# Side-chain swaps in a minibinder for an HxlR-type helix-turn-helix protein

The surface covered by this binder runs across two helices, a pair of strands and the loops between them, mixing exposed glutamates with prolines and histidines. It belongs to an HTH hxlR-type domain-containing protein from Mycobacteriales, and the binder is a 67-residue miniprotein. All structures here were modeled, so every effect on binding is a prediction, not a measurement.

Target sequence: MRSATTDPDEPGSETALYAAMELLGQRWVLRVVWELEPGPLGFLELRRRMGNCSSSMLAERLATLTQVGILEKHPDKSYSLTPHRGATLGEALEPLWQWADKHSDTLTKATRTRPDAGQNARKRG

Starting binder: SERALIERAARRVAAEYGLNEAAVAELIQRLYGGIALRYTEDELVILVSYDVRVLRRRDPAQYRALQ

Predicted starting complex, target first:
Amino acid sequence: MRSATTDPDEPGSETALYAAMELLGQRWVLRVVWELEPGPLGFLELRRRMGNCSSSMLAERLATLTQVGILEKHPDKSYSLTPHRGATLGEALEPLWQWADKHSDTLTKATRTRPDAGQNARKRG
Amino acid sequence: SERALIERAARRVAAEYGLNEAAVAELIQRLYGGIALRYTEDELVILVSYDVRVLRRRDPAQYRALQ
Repeated sequence: MRSATTDPDEPGSETALYAAMELLGQRWVLRVVWELEPGPLGFLELRRRMGNCSSSMLAERLATLTQVGILEKHPDKSYSLTPHRGATLGEALEPLWQWADKHSDTLTKATRTRPDAGQNARKRG
Repeated sequence: SERALIERAARRVAAEYGLNEAAVAELIQRLYGGIALRYTEDELVILVSYDVRVLRRRDPAQYRALQ
């Protein structure tokens, strides 16, 4: 392979990296992976752990992740991470979970809704 | 048999992490009982090694029960 990395059929191309970013950037995808890391879960329990998110959205995310081989659905209707793509993705994400844990105070403060919008959204000095 | 597969995987994972073999076998049975034969031994070891690392981080009480 020369210096070109945009061939979509070559391993390690930037097209593959961007597809991973687009997949992992979909709402709930990272959360689903995280919730399934300790082991298999059924749809209703997974939804409950995710704050009772939209059933249609969760079903769509699970179908997408199953189609790309990150998850598999079992005859008992549970989902789990697959041994090769799923577990290796989970392994790749573990430093992110640890980073979030280390910065939890800052991250949870940043997601808090501010109580007085407009007037105090930005204070000088 | 499924139990024989579970016990072989448990032996390998327990050796890798310094855990109690019987406790790891019971973890695998709880998580994958009824579906474990869909995996090779190597695949099951990959999954369970990952599950054990997740437990160590996110559920220390359950991880201690594997020791």

At the start, the binder's third helix ran from E43, beside target P83 and H84, to R58, beside target W34 and E37. Binder L31 and Y32, in the second helix, rested on target P40, while the following loop reached target E72 and H74. Each step made one or two swaps in the working design, meaning the best design up to that point, and was compared with it.

## Step 1: Y50→D

Y50→D was predicted to destabilize the complex severely. Binder Y50, in the third helix, had hydrogen-bonded to target E37 and lain against E37, L81, G90 and E91. The variant could not be placed reliably on the target. Aspartate probably suits this spot poorly because it removes the ring and brings a negative charge between two glutamates. The starting binder remained the working design.

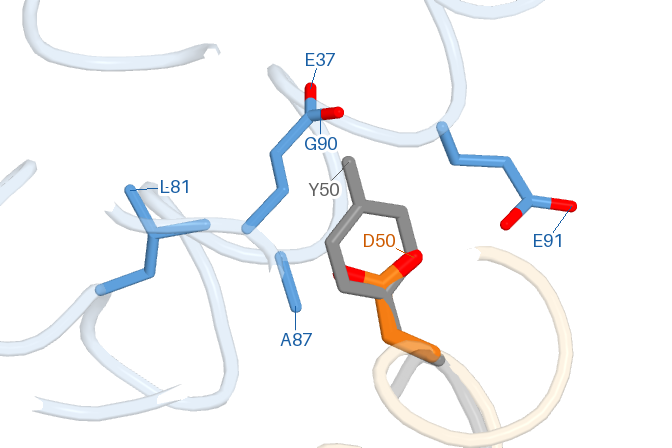
Y50→D, overlaid on the earlier pose near target E37, L81 and E91, with the old side chain gray, the new one orange and target residues blue. These views use one predicted model apiece and draw its polar contacts as dashes; the text counts only contacts that most of the models share.

## Step 2: L47→Y

With L47→Y, predicted binding fell sharply. Binder L47, about a turn earlier in the same helix, had rested against target P83. The tyrosine variant had no dependable pose, so its contacts are unknown, but a large ring may not fit where the helix passes this proline. Leucine stayed.

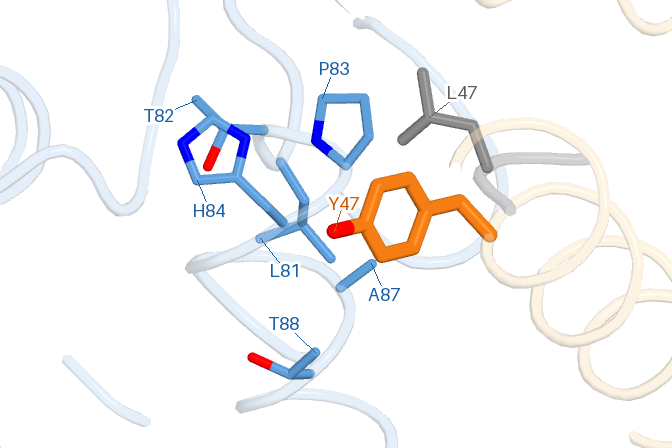
L47→Y beside target L81, P83 and A87.

## Step 3: R38→F/L47→W

R38→F/L47→W also greatly reduced predicted binding. In the binder's loop, R38 had formed a salt bridge with target E72 and a hydrogen bond to H74, neither of which phenylalanine can make. Tryptophan meanwhile put an even bigger ring at position 47. The model gave no trustworthy arrangement, and either swap could have been responsible. Both were dropped.

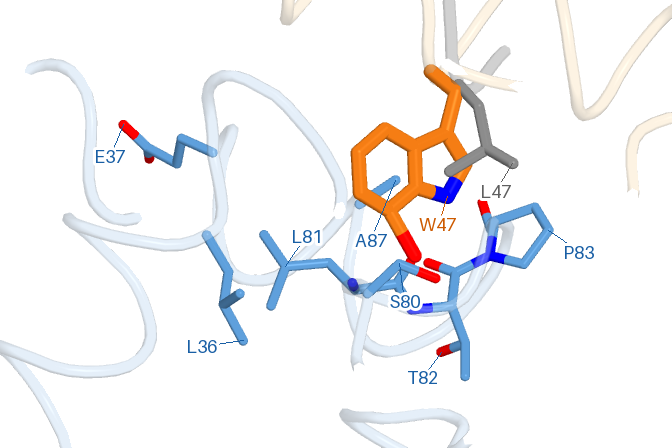
L47→W near target L81, P83 and A87.

## Step 4: R53→F

R53→F was predicted to destabilize the complex by a wide margin. Binder R53, on the third helix, had paired with target E91, and without it the binder's placement became uncertain. The likely cost was trading a long, positive side chain for a hydrophobic ring next to exposed carboxylates. Arginine was retained.

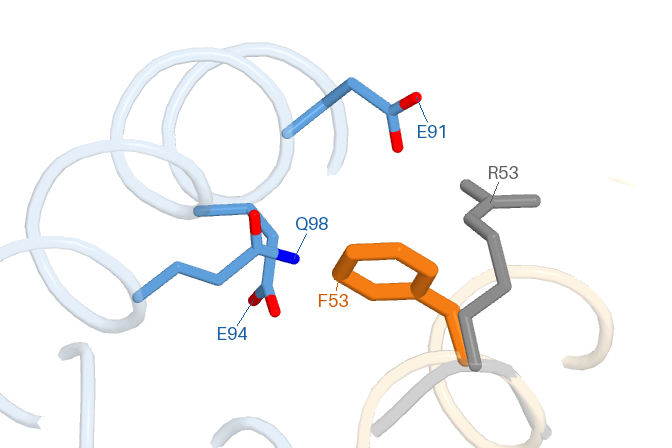
R53→F, overlaid on the earlier pose near target E91, E94 and Q98.

## Step 5: I46→Y/R58→Y

Predicted binding was much reduced by I46→Y/R58→Y. Binder I46 had only grazed target P83, H84 and A87. R58 had done far more, hydrogen-bonding to the backbone of target W34, leaning on W34 and P38, and forming a salt bridge with E37. Losing that arginine is a plausible cause, although the paired swaps and an unreliable pose leave the question open. Neither tyrosine was kept.

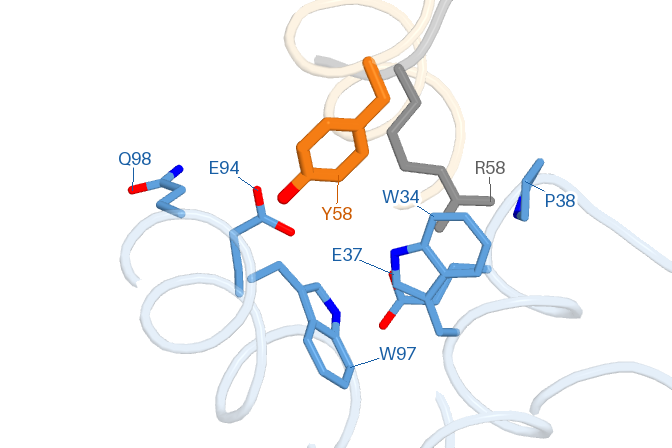
R58→Y, overlaid on the earlier pose near target W34, E37 and P38.

## Step 6: V54→K/R58→E

V54→K/R58→E reduced predicted binding. Binder V54 had offered a compact nonpolar contact to target E37 and P38. Lysine made that position long and charged, while glutamate at 58 reversed a charge that had complemented E37. Repulsion may have contributed, but no clear binding arrangement emerged to support the idea. The pair was discarded.

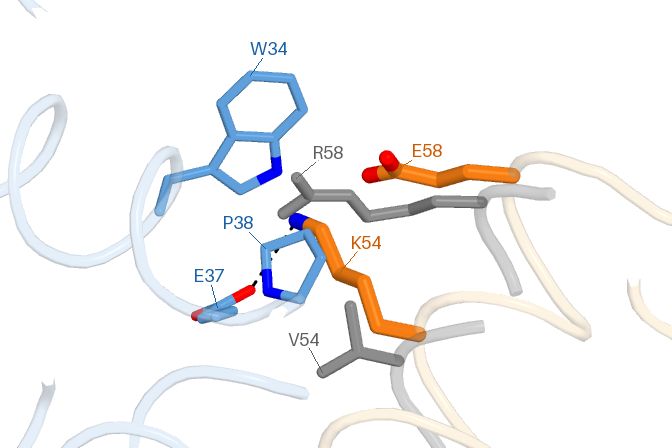
V54→K/R58→E near target W34, E37 and P38.

## Step 7: R57→N/R58→N

A large loss of predicted binding followed R57→N/R58→N. Binder R57 had lain along target E94 and formed a salt bridge with it, so this step removed two neighboring charge pairs at the end of the third helix. Asparagine is neutral and much shorter, and presumably could not stand in for the arginines. The variant found no reliable position and was set aside.

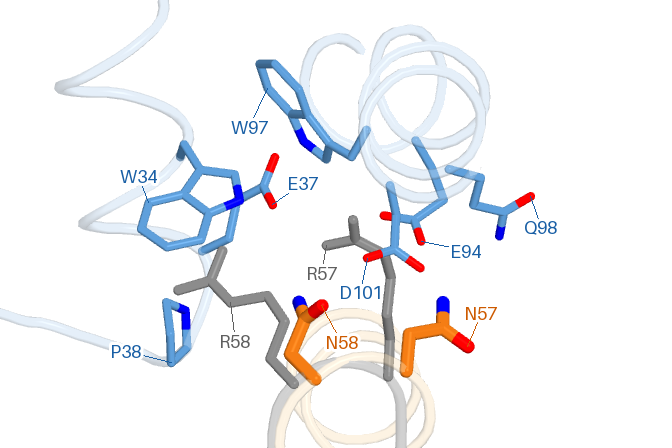
R57→N/R58→N, overlaid on the earlier pose near target W34, E37 and E94.

## Step 8: L47→V/Y50→H

L47→V/Y50→H was predicted to stabilize the complex. Binder V47 preserved the contact with target P83. H50 still lay against target E37, G90 and E91, but touched A87 in place of L81 and hydrogen-bonded to E91 in place of E37. Binder R38 also gained a contact with target P75.

Two smaller side chains may have let the helix settle more comfortably, with histidine still supplying a ring and a hydrogen-bond donor. Neither swap can be credited alone. Both entered the working design.

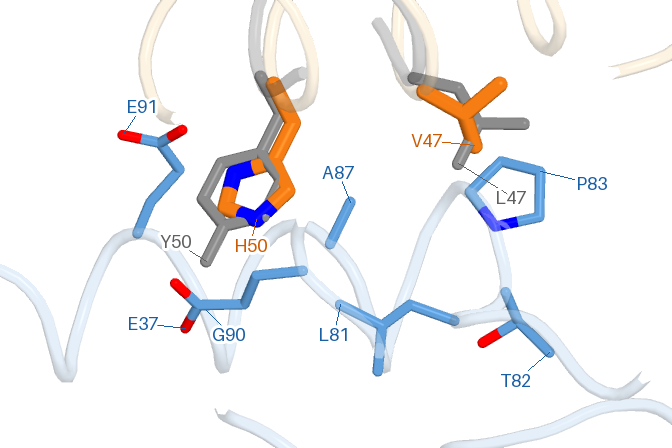
L47→V/Y50→H among target E37, P83, A87 and E91.

## Step 9: V54→T

V54→T left predicted binding essentially unchanged. Threonine has nearly the shape of valine, and it touched the same target residues, E37 and P38. Its hydroxyl added no hydrogen bond to the target, suggesting that shape was what the two residues contributed here. The working design kept valine.

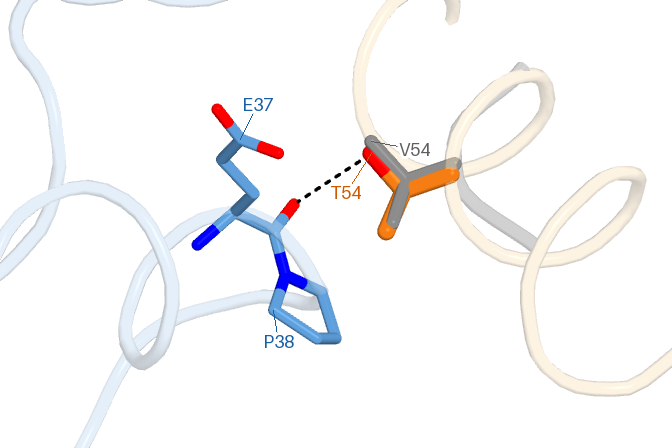
V54→T against target E37 and P38.

## Step 10: D51→N

With D51→N, predicted binding improved greatly. Binder D51, in the middle of the third helix, had simply rested on target P38. Asparagine kept that contact and added a hydrogen bond to the backbone of target E37. Next door, binder H50 gained its own hydrogen bond to E37.

The two side chains are almost the same size, but an amide can donate a hydrogen bond to a backbone carbonyl, which a charged carboxylate cannot. Removing a negative charge near E37 probably helped too. N51 joined the working design.

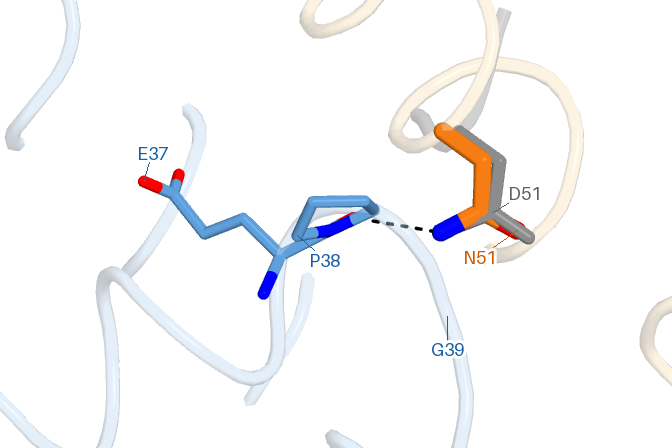
D51→N beside target E37, P38 and G39.

## Step 11: N51→G/R58→K

N51→G/R58→K was predicted to destabilize the complex markedly. Binder G51 lost the backbone hydrogen bond and only brushed target E37 and P38. K58 still touched target W34 but no longer bonded to its backbone. Its salt bridge went to target E35 instead of E37, and it sat near the like charge of target R49. Keeping a positive charge at 58 did not preserve arginine's contacts, though the glycine may account for part of the loss. Both swaps were rejected.

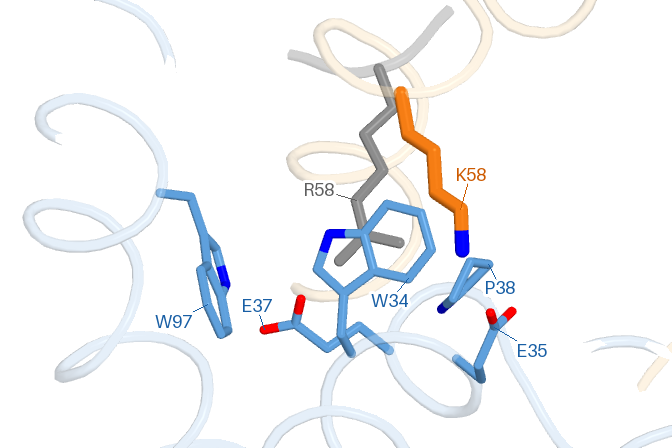
R58→K near target W34, E35 and E37.

## Step 12: L31→N

Predicted binding held about steady with L31→N. Asparagine met target P40 as leucine had, so this second-helix position did not appear to require a hydrophobic residue. Nearby, binder I35 gained a contact with target P75 and R38 gained a salt bridge with E72, while binder Y39 lost its contact with target H74 and its hydrogen bond to S80. These shifts may have offset each other. L31 stayed.

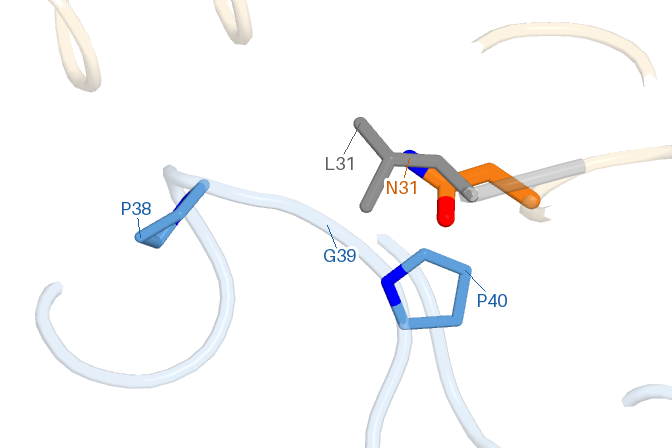
L31→N next to target P38, G39 and P40.

## Step 13: L31→Q/R58→I

L31→Q/R58→I cut predicted binding steeply. Binder Q31 maintained the contact with target P40. I58 made only glancing contact with target P38 and K123, giving up arginine's interactions with W34 and E37. Since position 31 had just tolerated a similar amide, the isoleucine is the likelier cause. The working design did not change.

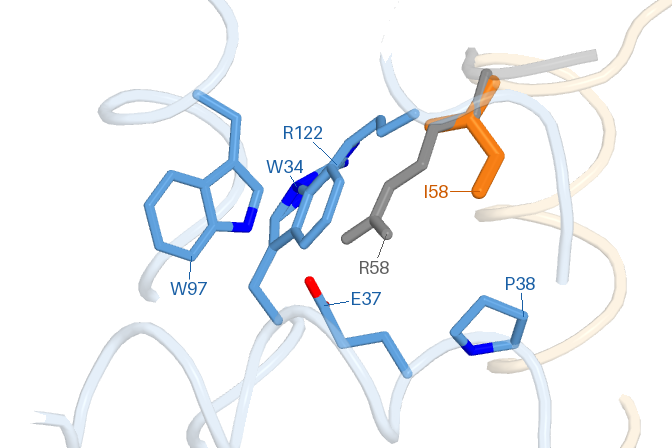
R58→I near target W34, E37 and P38.

## Step 14: N51→D/R53→H

The pair N51→D/R53→H was predicted to destabilize the complex strongly. Restoring aspartate at binder position 51 erased both hydrogen bonds to target E37 gained in step 10. H53 lost the salt bridge with target E91 and scarcely reached E94. The reversal at 51 could explain much of the drop, so histidine's share is uncertain. Neither swap was carried forward.

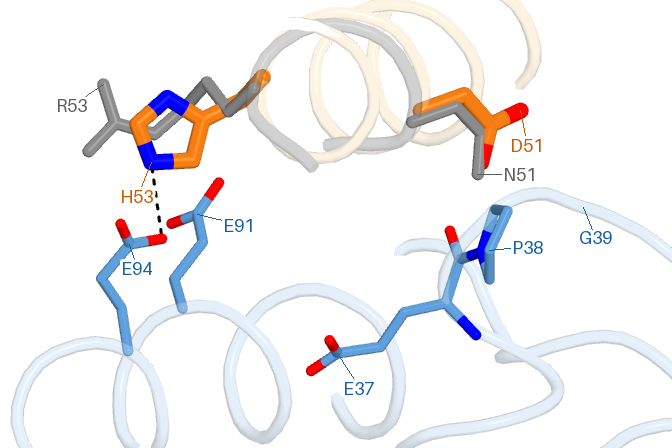
N51→D/R53→H with target E37, P38, E91 and E94.

## Step 15: R58→L

R58→L, made on its own, reduced predicted binding. Leucine only skimmed target W34 and P38, and could form neither the hydrogen bond to the W34 backbone nor the salt bridge with E37. Binder R53 picked up some packing against target E91, without making up the difference. This isolates a contribution from R58, probably through its reach and its polar tip, and the arginine stayed.

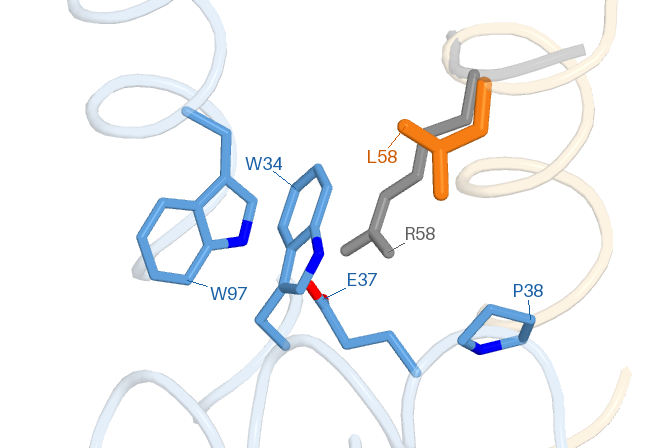
R58→L near target W34, E37 and P38.

## Step 16: H50→R

H50→R made no appreciable difference to predicted binding. Binder H50 had hydrogen-bonded to target E37 and E91. Arginine formed salt bridges with both and with E94, and bonded to the backbone of G90, but lost the packing against E37 and A87. The cost of ordering and desolvating a flexible, charged side chain may have cancelled the gains. Histidine was kept.

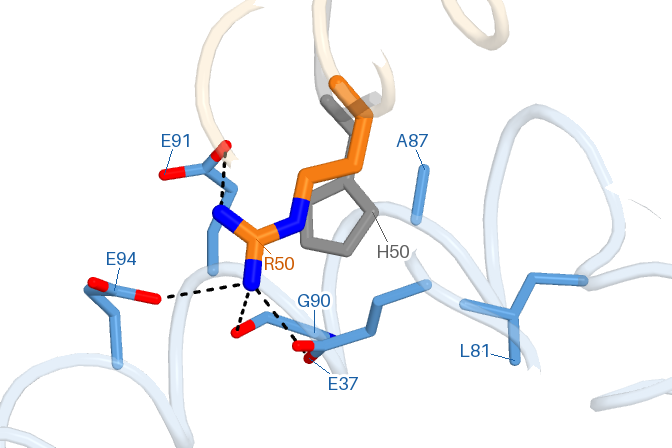
H50→R among target E37, G90, E91 and E94.

## Step 17: N51→G/V54→Y

N51→G/V54→Y was predicted to destabilize the complex. Glycine at binder position 51 again forfeited the hydrogen bond to the backbone of target E37. Y54 extended valine's contacts to include target W34, while binder R58 lost its bond to the W34 backbone and gained a salt bridge with target D101. The ring may have displaced the arginine, but its effect cannot be separated from that of the glycine. Both were left out.

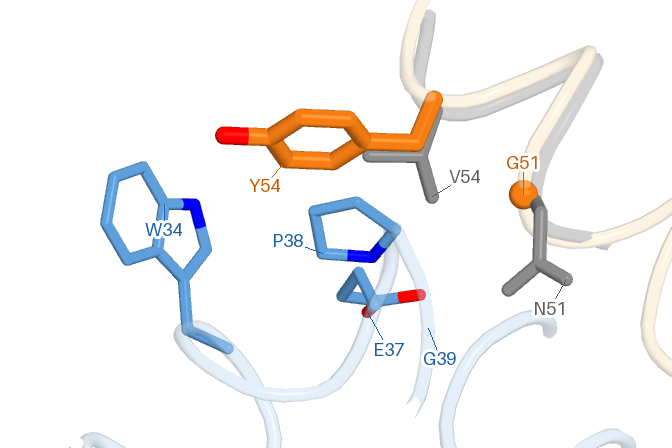
N51→G/V54→Y beside target W34, E37 and P38.

## Step 18: H50→R/R58→H

Predicted binding dropped heavily with H50→R/R58→H. Binder R50 made the same contacts as in step 16. H58 still touched target W34, but lacked both the bond to its backbone and the salt bridge with E37. Because H50→R alone had made little difference, the loss points to position 58, where histidine is probably too short. The pair was not adopted.

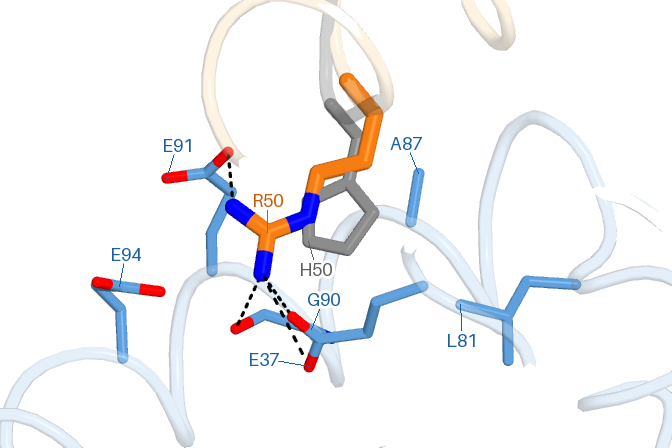
H50→R near target E37, E91 and E94.

## Step 19: I35→K/Q62→A

I35→K/Q62→A improved predicted binding. In the binder's loop, I35 had touched target H74. Lysine kept that contact, reached P40 and D76 as well, and formed a salt bridge with D76, although binder Y39 lost its hydrogen bond to target S80. Position 62, in the binder's fourth helix, had no persistent target contact before or after. The new charge pair is the more apparent explanation, but neither swap was tested alone. Both were kept.

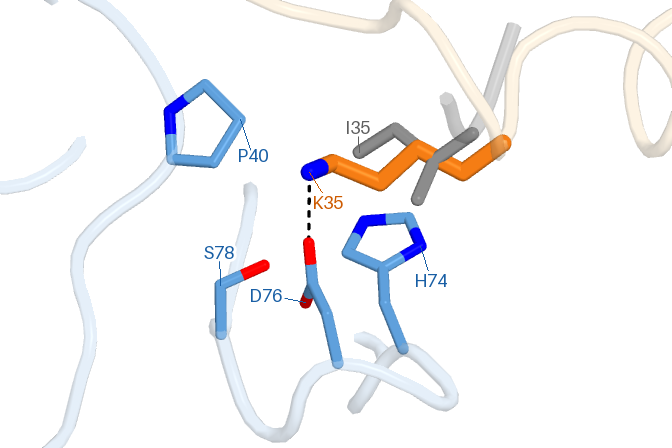
I35→K beside target P40, H74 and D76.

## The final design

The design from step 19 was the best overall, carrying I35→K/L47→V/Y50→H/D51→N/Q62→A. Its predicted binding was far better than that of the starting binder, and its interface was modeled with confidence.

Final binder: SERALIERAARRVAAEYGLNEAAVAELIQRLYGGKALRYTEDELVIVVSHNVRVLRRRDPAAYRALQ

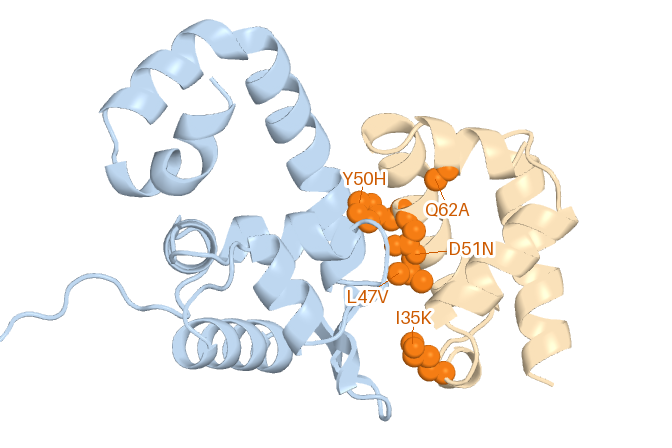
The final complex, with the target pale blue, the binder pale orange and the side chains that differ from the start as orange spheres.

## What this target wants from a binder

The predictions favor a helix that presents hydrogen-bond donors and positive charges to target E37, E91 and E94. The clearest preference was for asparagine at binder position 51, bonded to the E37 backbone. Position 50 did equally well with histidine or arginine, and R53 and R57 paired with E91 and E94. Position 58 favored arginine, as every variant replacing it fared worse. Its hydrogen bond to the target W34 backbone persisted in the final model, although its salt bridge with E37 did not.

Between these polar contacts, the models favor modest side chains: valine at binder position 47 against target P83, and valine or threonine at 54 against P38. Binder E43 and Y39, never varied, hydrogen-bonded to target H84 and E72, and R38 also paired with E72. Near target P40, binder position 31 accepted leucine or asparagine, and the best design reached target D76 with lysine at 35.

The predictions argue against aspartate at binder positions 50 and 51, large rings at 47, phenylalanine at 53, and shorter or nonpolar replacements at 58. Glycine at 51 also looked unfavorable, though it was only tried alongside other swaps.